User: The target is the transcriptional regulatory protein LevR from Eubacteriales, possibly just one domain: MYRIFSKVAGHDQIKLINDSIVKNFSLTRVIDSLTILDSNKIIERIEDGINEFENNQKRKIPNDKKIALYVHLSCMVERLVRQAEIEEYTDLNLLIEEHQSEIKLIKNSFSVIEKSYSVQIPIAEIGYIYNIIYGPIQ

The starting binder is a nanobody: DVQLQASGGGSVQAGGSLRLSCVASQNVFFFVQMGWYRQVPGSQRERVALISNVGTSYAGSVEGRFTISRDNAKNSIYLQMNNLKPEDSAVYYCRALLYRDYWGQGTQVTVSS

The predicted pose of the binder on its target:
Amino acid sequence: MYRIFSKVAGHDQIKLINDSIVKNFSLTRVIDSLTILDSNKIIERIEDGINEFENNQKRKIPNDKKIALYVHLSCMVERLVRQAEIEEYTDLNLLIEEHQSEIKLIKNSFSVIEKSYSVQIPIAEIGYIYNIIYGPIQ
Amino acid sequence: DVQLQASGGGSVQAGGSLRLSCVASQNVFFFVQMGWYRQVPGSQRERVALISNVGTSYAGSVEGRFTISRDNAKNSIYLQMNNLKPEDSAVYYCRALLYRDYWGQGTQVTVSS
Repeated sequence: MYRIFSKVAGHDQIKLINDSIVKNFSLTRVIDSLTILDSNKIIERIEDGINEFENNQKRKIPNDKKIALYVHLSCMVERLVRQAEIEEYTDLNLLIEEHQSEIKLIKNSFSVIEKSYSVQIPIAEIGYIYNIIYGPIQ
Repeated sequence: DVQLQASGGGSVQAGGSLRLSCVASQNVFFFVQMGWYRQVPGSQRERVALISNVGTSYAGSVEGRFTISRDNAKNSIYLQMNNLKPEDSAVYYCRALLYRDYWGQGTQVTVSS
């Protein structure tokens, strides 16, 4: 996907071609290049989780963070299926103490992924999801 | 598949500086974690610095002297090493995590008194 993406459009043009048609087309190719999961299935499950999250809080997730979520969660699901989940998160106890409601909402919103792939998302992985949603994009 | 190419090692006198580079064959934007580790013969590989969307972290022995950074446009991470000490001598490895760990081949850093 990266090579195809670069051949079709330049960096700035990729950002301009950002709506549902190009996103779905380009995102499928990105995920196919990074994981062995069925990209259509995982994209649909992630979309279900994002919709659940947005429905249960006032905040809409910005589009660039959504793109980051699709890529991150696809790789995360493959890690979980391979039993290679991230177990460490810097200051995890502080995250739990200060952001319990956000953590619970994330866990509940993406439970459709847990059911669909027979995995459980550990708290350290939820921490990385939290940082995509609430933190700056790096 | 992901390949990591580390470079920038060498010999330097104590108090000197070096900058390590690690170039990835894929967009580093997608890695959940990247970092630098080091190993001296007879010891386990130790974490030196990490960078992720959470931020950066450092081993206590290098904090204040080393700085990790990421340049997404160049698919690279860097380790700026200042005020080097003989105990910093090691083979330095870059690491990237996607759905599994990927490791570079290592680059030797030697700090003489």

Where do they meet?

Reply: The binder's three CDR loops cover a site formed by target helices and loops, including Leu34, Cys75, Ile86 and Tyr128. Binder framework residue Arg47 forms a salt bridge with target Glu88. All structures and outcomes here are computed, not measured. Numbering is sequential, with no antibody scheme.

User: What do the binder mutations Gln33Glu and Leu97Asp do?

Reply: In CDR1, Gln33 touches and hydrogen-bonds to target Tyr128; in CDR3, Leu97 rests on target Ile86. Computed binding falls sharply. No reliable pose emerges, but two new acids near target Glu88 may be repelled.

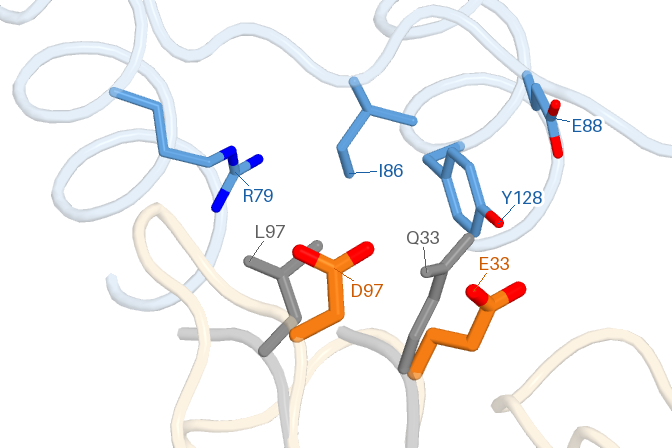
Gln33Glu and Leu97Asp overlaid on the earlier pose near target Ile86 and Tyr128, with old side chains gray, new ones orange and target residues blue. These views use one predicted model apiece and draw its polar contacts as dashes; only those that persist from model to model count as bonds in the text.

User: And Gln33Lys with Asn53Gly?

Reply: Gln33 bonds to target Tyr128, and the backbone of CDR2's Asn53 to target Asn131 and Gln138. This is a far poorer predicted binder, with no dependable pose. Glycine may loosen the loop.

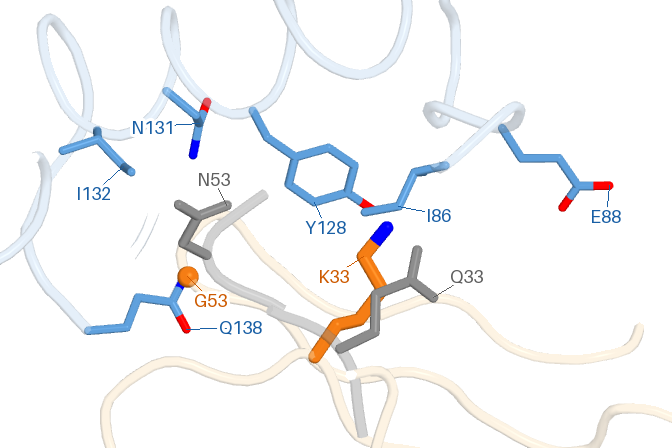
Gln33Lys and Asn53Gly on the earlier pose, near target Tyr128 and Asn131.

User: Phe29Leu with Leu97Trp?

Reply: CDR1's Phe29 grazes target Gln138, and Leu97 meets target Ile86. Computed binding goes down. Placement is uncertain, though tryptophan may be too bulky.

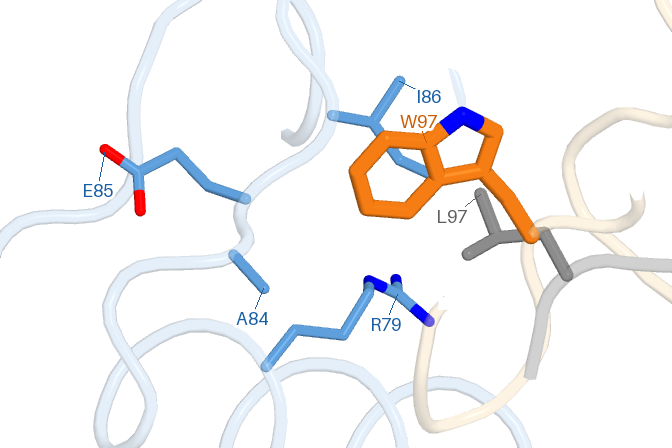
Leu97Trp near target Arg79 and Ile86.

User: What about Phe30Ile and Ser52Gly?

Reply: CDR1's Phe30 lies against target Val71; CDR2's Ser52 brushes target Tyr128 and Gln138. The pair is predicted to impair binding, with no trustworthy structure to explain why.

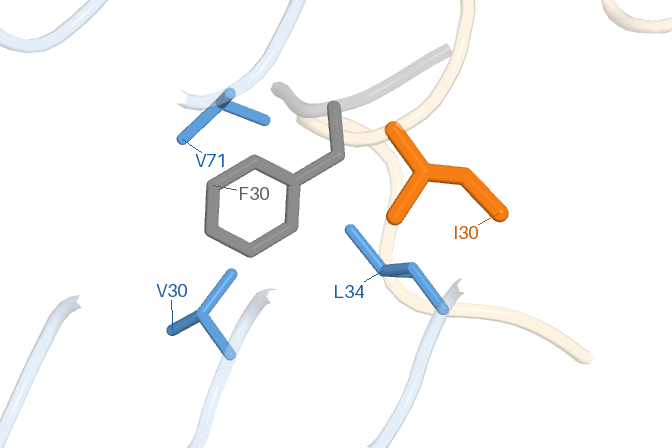
Phe30Ile near target Val71.

User: Val32Ile plus Gln33Val?

Reply: Val32 nestles among target His72, Ile86 and Tyr128, the last being Gln33's partner. A weaker binder is expected. The new contacts are unknown, but adjacent beta-branched residues may fit poorly.

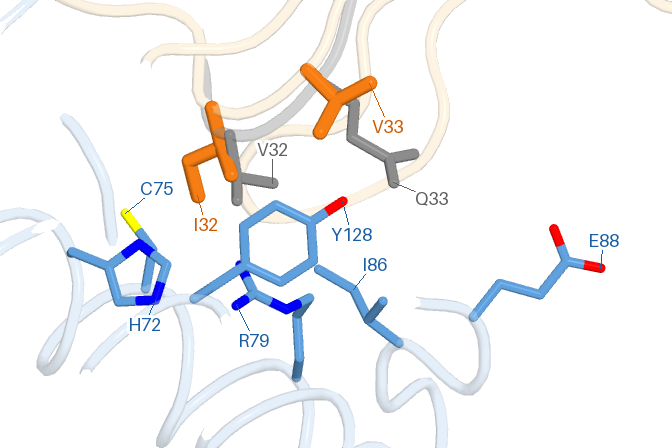
Val32Ile and Gln33Val on the earlier pose, near target His72 and Tyr128.

User: And Val32Pro with Gln33Arg?

Reply: The same two residues facing target Tyr128 change. Computed binding drops steeply. The pose is unresolved; arginine may be too long here.

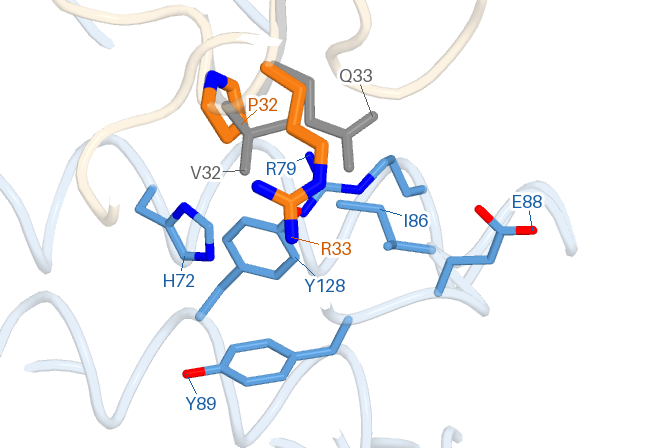
Val32Pro and Gln33Arg on the earlier pose, near target Ile86 and Tyr128.

User: Asn53Leu with Tyr99Phe?

Reply: Asn53 bonds to target Asn131 and Gln138; CDR3's Tyr99 contacts target Leu34, Glu78 and Arg82. The variant is predicted to bind more weakly. Its geometry is unclear, but both mutations remove polar groups that may suit these surroundings.

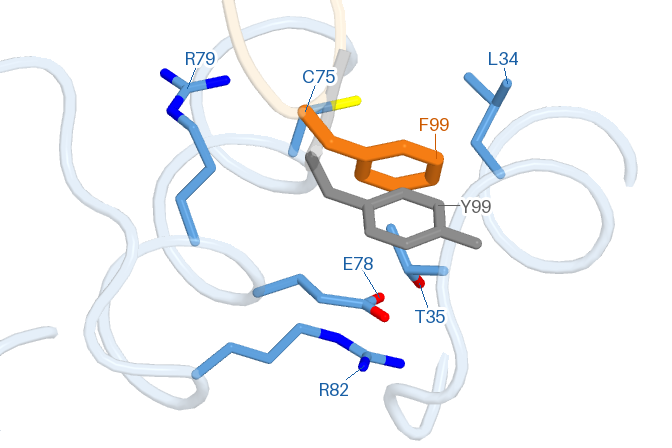
Tyr99Phe near target Leu34, Glu78 and Arg82.

User: How about Gln33Trp and Val54Phe?

Reply: Both old residues touch target Tyr128, and CDR2's Val54 also meets target Tyr89 and Asn131. Predicted binding declines. No pose is convincing; two large rings could crowd this patch.

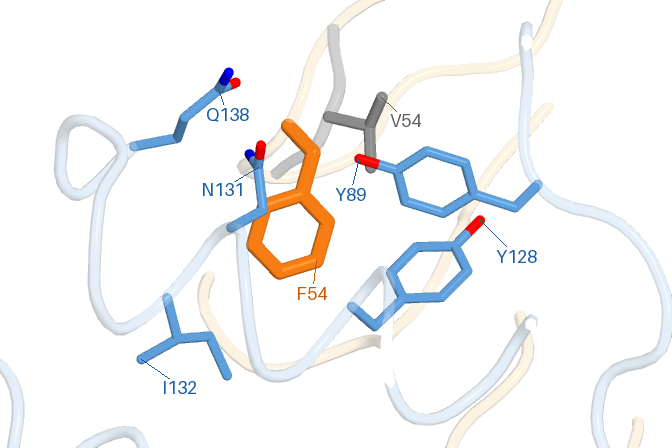
Val54Phe on the earlier pose, near target Tyr89 and Tyr128.

User: Ser52Ile with Leu97Ser?

Reply: Ser52 skims target Tyr128 and Gln138, while Leu97 covers target Ile86. This is a poorer predicted binder. Without a reliable pose, the cause stays open.

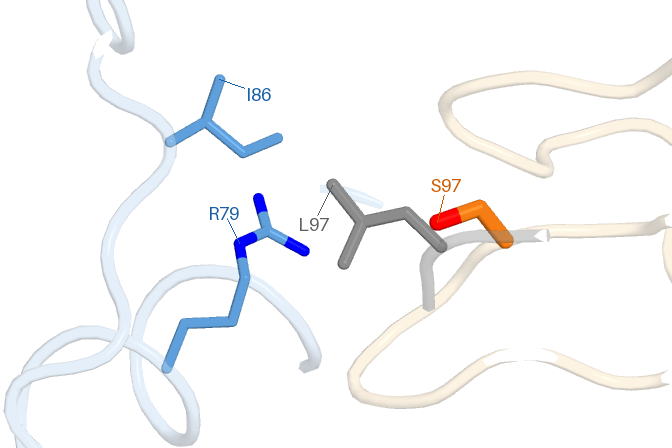
Leu97Ser near target Arg79 and Ile86.

User: Ser52Arg and Asn53Trp?

Reply: Both old residues reach target Gln138. Computed binding decreases. The arrangement is uncertain, but CDR2 may lack room for so much bulk.

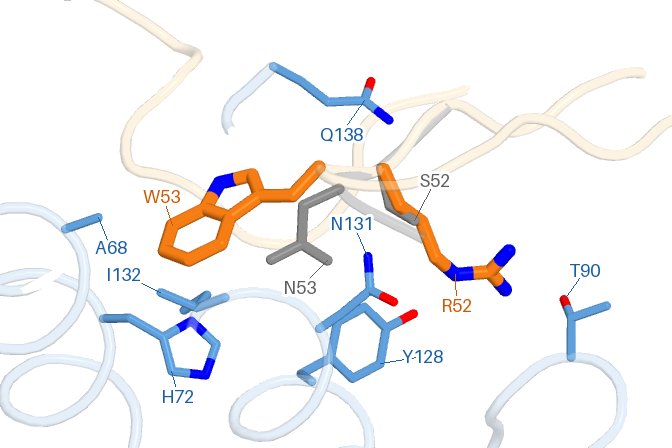
Ser52Arg and Asn53Trp on the earlier pose, near target Tyr128 and Gln138.

User: What of Gln33Ser with Asn53Phe?

Reply: Gln33 bonds to target Tyr128, Asn53 to target Asn131 and Gln138. Weaker binding is predicted. Lost hydrogen bonds could be responsible, though no firm pose confirms it.

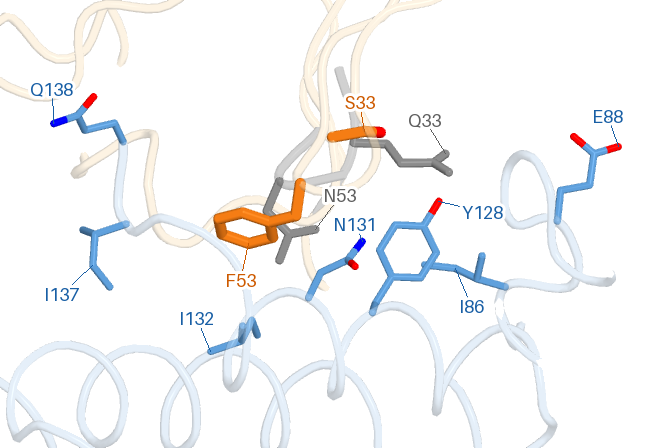
Gln33Ser and Asn53Phe near target Tyr128 and Asn131.

User: Ser52Gly with Leu98Asp?

Reply: Ser52 makes only glancing contact. CDR3's Leu98 sits on target Leu34 and Cys75, its backbone bonding to target Arg79. The step is predicted to impair binding. No clear pose results, but a charge probably suits that nonpolar patch badly.

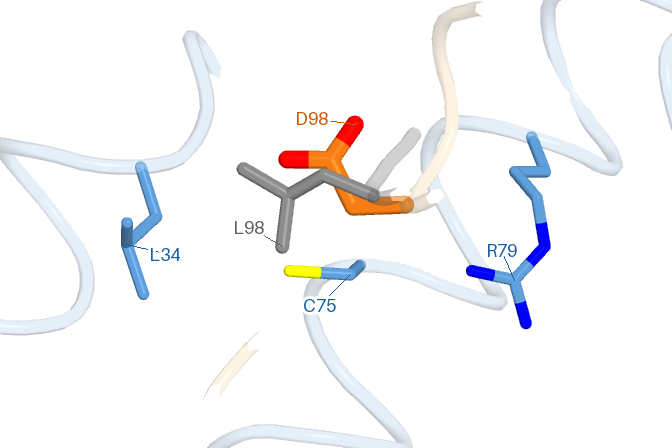
Leu98Asp on the earlier pose, near target Leu34 and Cys75.

User: Ser52Asn and Tyr99Glu?

Reply: Ser52 grazes target Tyr128; Tyr99 lies along target Leu34, Glu78 and Arg82. Computed binding is about unchanged, so the starting sequence remains the working design. In a shifted pose, Asn52 meets target Tyr89 and Tyr128, and Glu99 meets target Cys75 and Glu78. These contacts may offset the binder's lost links from Gln33, Arg47 and Asn53 to target Tyr128, Glu88 and Asn131, respectively.

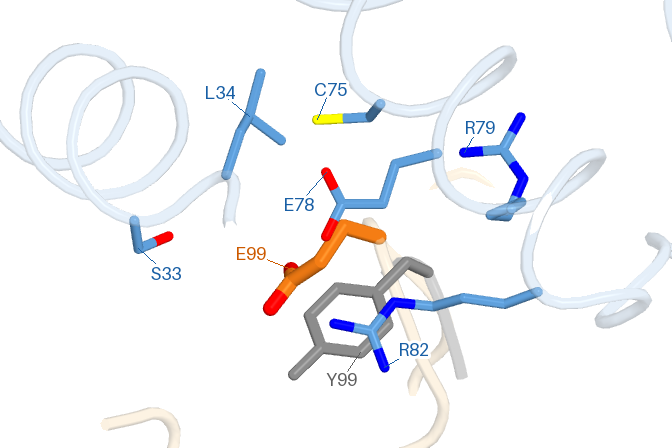
Tyr99Glu near target Cys75 and Glu78.

User: Phe30Glu with Leu98Phe?

Reply: Phe30 touches target Val71, and Leu98 target Leu34 and Cys75. The variant is predicted to bind more tightly and becomes the working design. Glu30 has no lasting contact, while Phe98 lies on target Val30 and Cys75, keeping the backbone bond to target Arg79. The pose shifts, losing the same three links as the previous step, but binder Gln33 and Tyr37 gain hydrogen bonds to target Glu87. The ring may fill the nonpolar patch better, though neither mutation is tested alone.

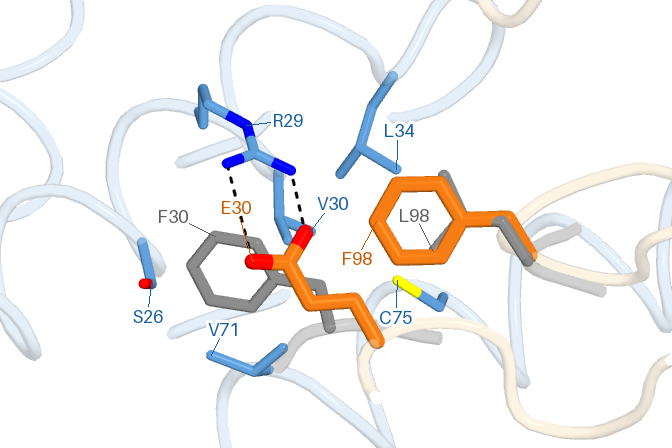
Phe30Glu and Leu98Phe near target Val30, Val71 and Cys75.

User: Val32Pro with Tyr99Gln?

Reply: Val32 now contacts target His72, Arg79 and Tyr128. Tyr99 contacts target Ser33, Leu34, Cys75 and Glu78, and shares a backbone hydrogen bond with target Arg79. Computed binding goes up, and both mutations are kept. Pro32 rests on target His72 and Ile86. Gln99 retains most of tyrosine's contacts and adds a hydrogen bond to target Leu34's backbone, which may help. Proline's earlier setback may therefore reflect the accompanying Arg33 or the different background.

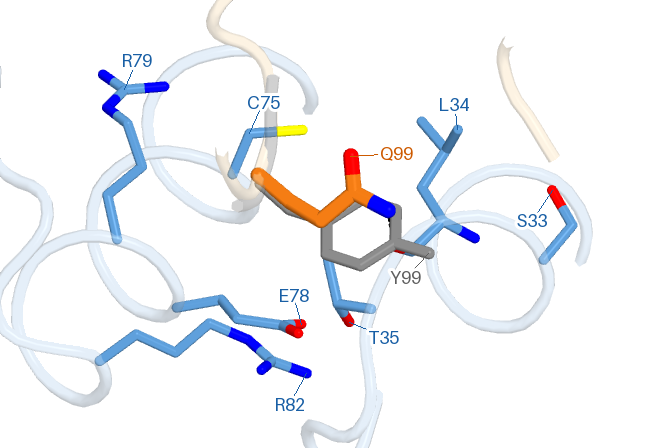
Tyr99Gln near target Leu34, Glu78 and Arg79.

User: Thr56His and Leu97Asn?

Reply: In CDR2, Thr56's backbone bonds to target Thr90; Leu97 touches target Arg79 and Ile86. The pair is predicted to improve binding and joins the working design. His56 only brushes target Thr90, and Asn97 still meets target Ile86. Binder Gln33 regains its hydrogen bond to target Tyr128 as binder Ser52 loses one. These contacts do not readily explain the gain.

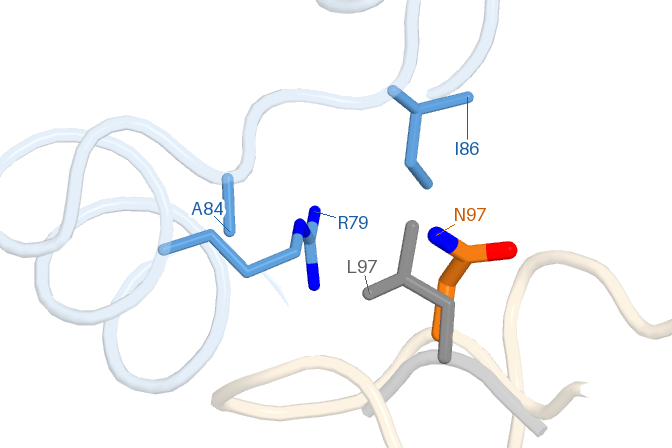
Leu97Asn near target Arg79, Ala84 and Ile86.

User: Asn97Leu with Arg100Met?

Reply: Asn97 touches target Ile86, and CDR3's Arg100 lies against target Arg82 despite their like charges. A much weaker binder is expected, so neither mutation is kept. With no reliable pose the cause is unclear, but removing an apparent repulsion does not guarantee a gain.

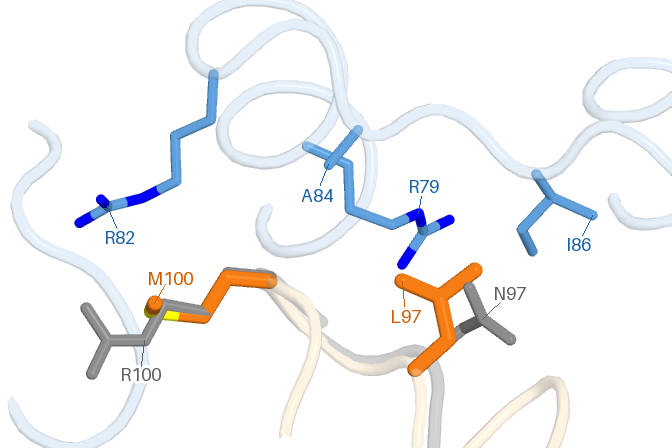
Asn97Leu and Arg100Met near target Arg82 and Ile86.

User: Phe31Met with Gln99Tyr?

Reply: CDR1's Phe31 has no persistent contact; Gln99 bonds to the backbones of target Leu34 and Arg79. Computed binding falls greatly, and the working design stands. Met31 also has no stable contact. Tyr99 touches target Ser33, Cys75 and Glu78 but makes neither bond. Binder Asn53 loses target Gln138, and binder Phe98 trades target Leu34 for Val30. The missing hydrogen bonds probably matter, although Met31 could act indirectly.

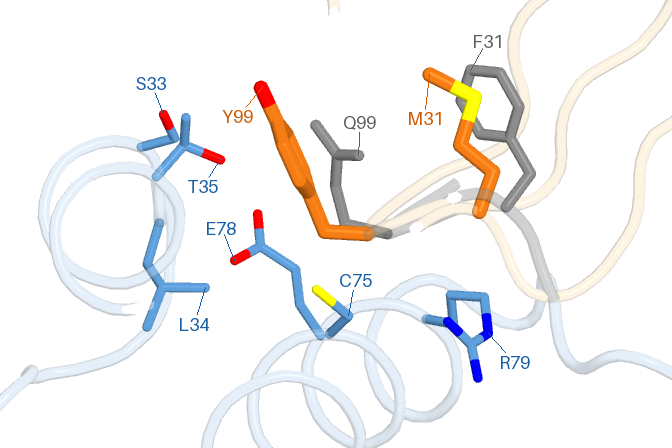
Phe31Met and Gln99Tyr with target Leu34, Cys75 and Glu78.

User: Which design comes out best?

Reply: The one carrying Phe30Glu, Val32Pro, Thr56His, Leu97Asn, Leu98Phe and Tyr99Gln: DVQLQASGGGSVQAGGSLRLSCVASQNVFEFPQMGWYRQVPGSQRERVALISNVGHSYAGSVEGRFTISRDNAKNSIYLQMNNLKPEDSAVYYCRANFQRDYWGQGTQVTVSS

It is a far better predicted binder than the start, with moderate confidence in its modelled interface.

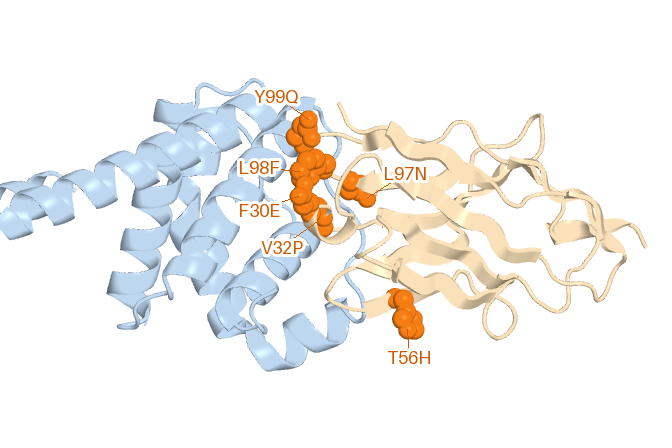
The final complex, with the target pale blue, the binder pale orange and side chains changed from the start as orange spheres.

User: What does this target want from a binder?

Reply: In CDR3, the predictions favor an aromatic residue at 98 against target Leu34 and Cys75, and a neutral amide at 99 that reaches target Leu34's backbone. Both positions bond through their backbones to target Arg79. Compact Pro32 and Asn97 suit the surface around target Ile86.

They also favor keeping binder Gln33 for target Tyr128, Arg47 for target Glu88, Asn53 for target Gln138 and a small hydrophobic residue at 54 for target Tyr89. They disfavor replacing Gln33, putting bulky residues at 53 or 54, placing acids at 97 or 98, and making 97 and 100 hydrophobic together. Because every step pairs two mutations, each single-position preference remains an inference.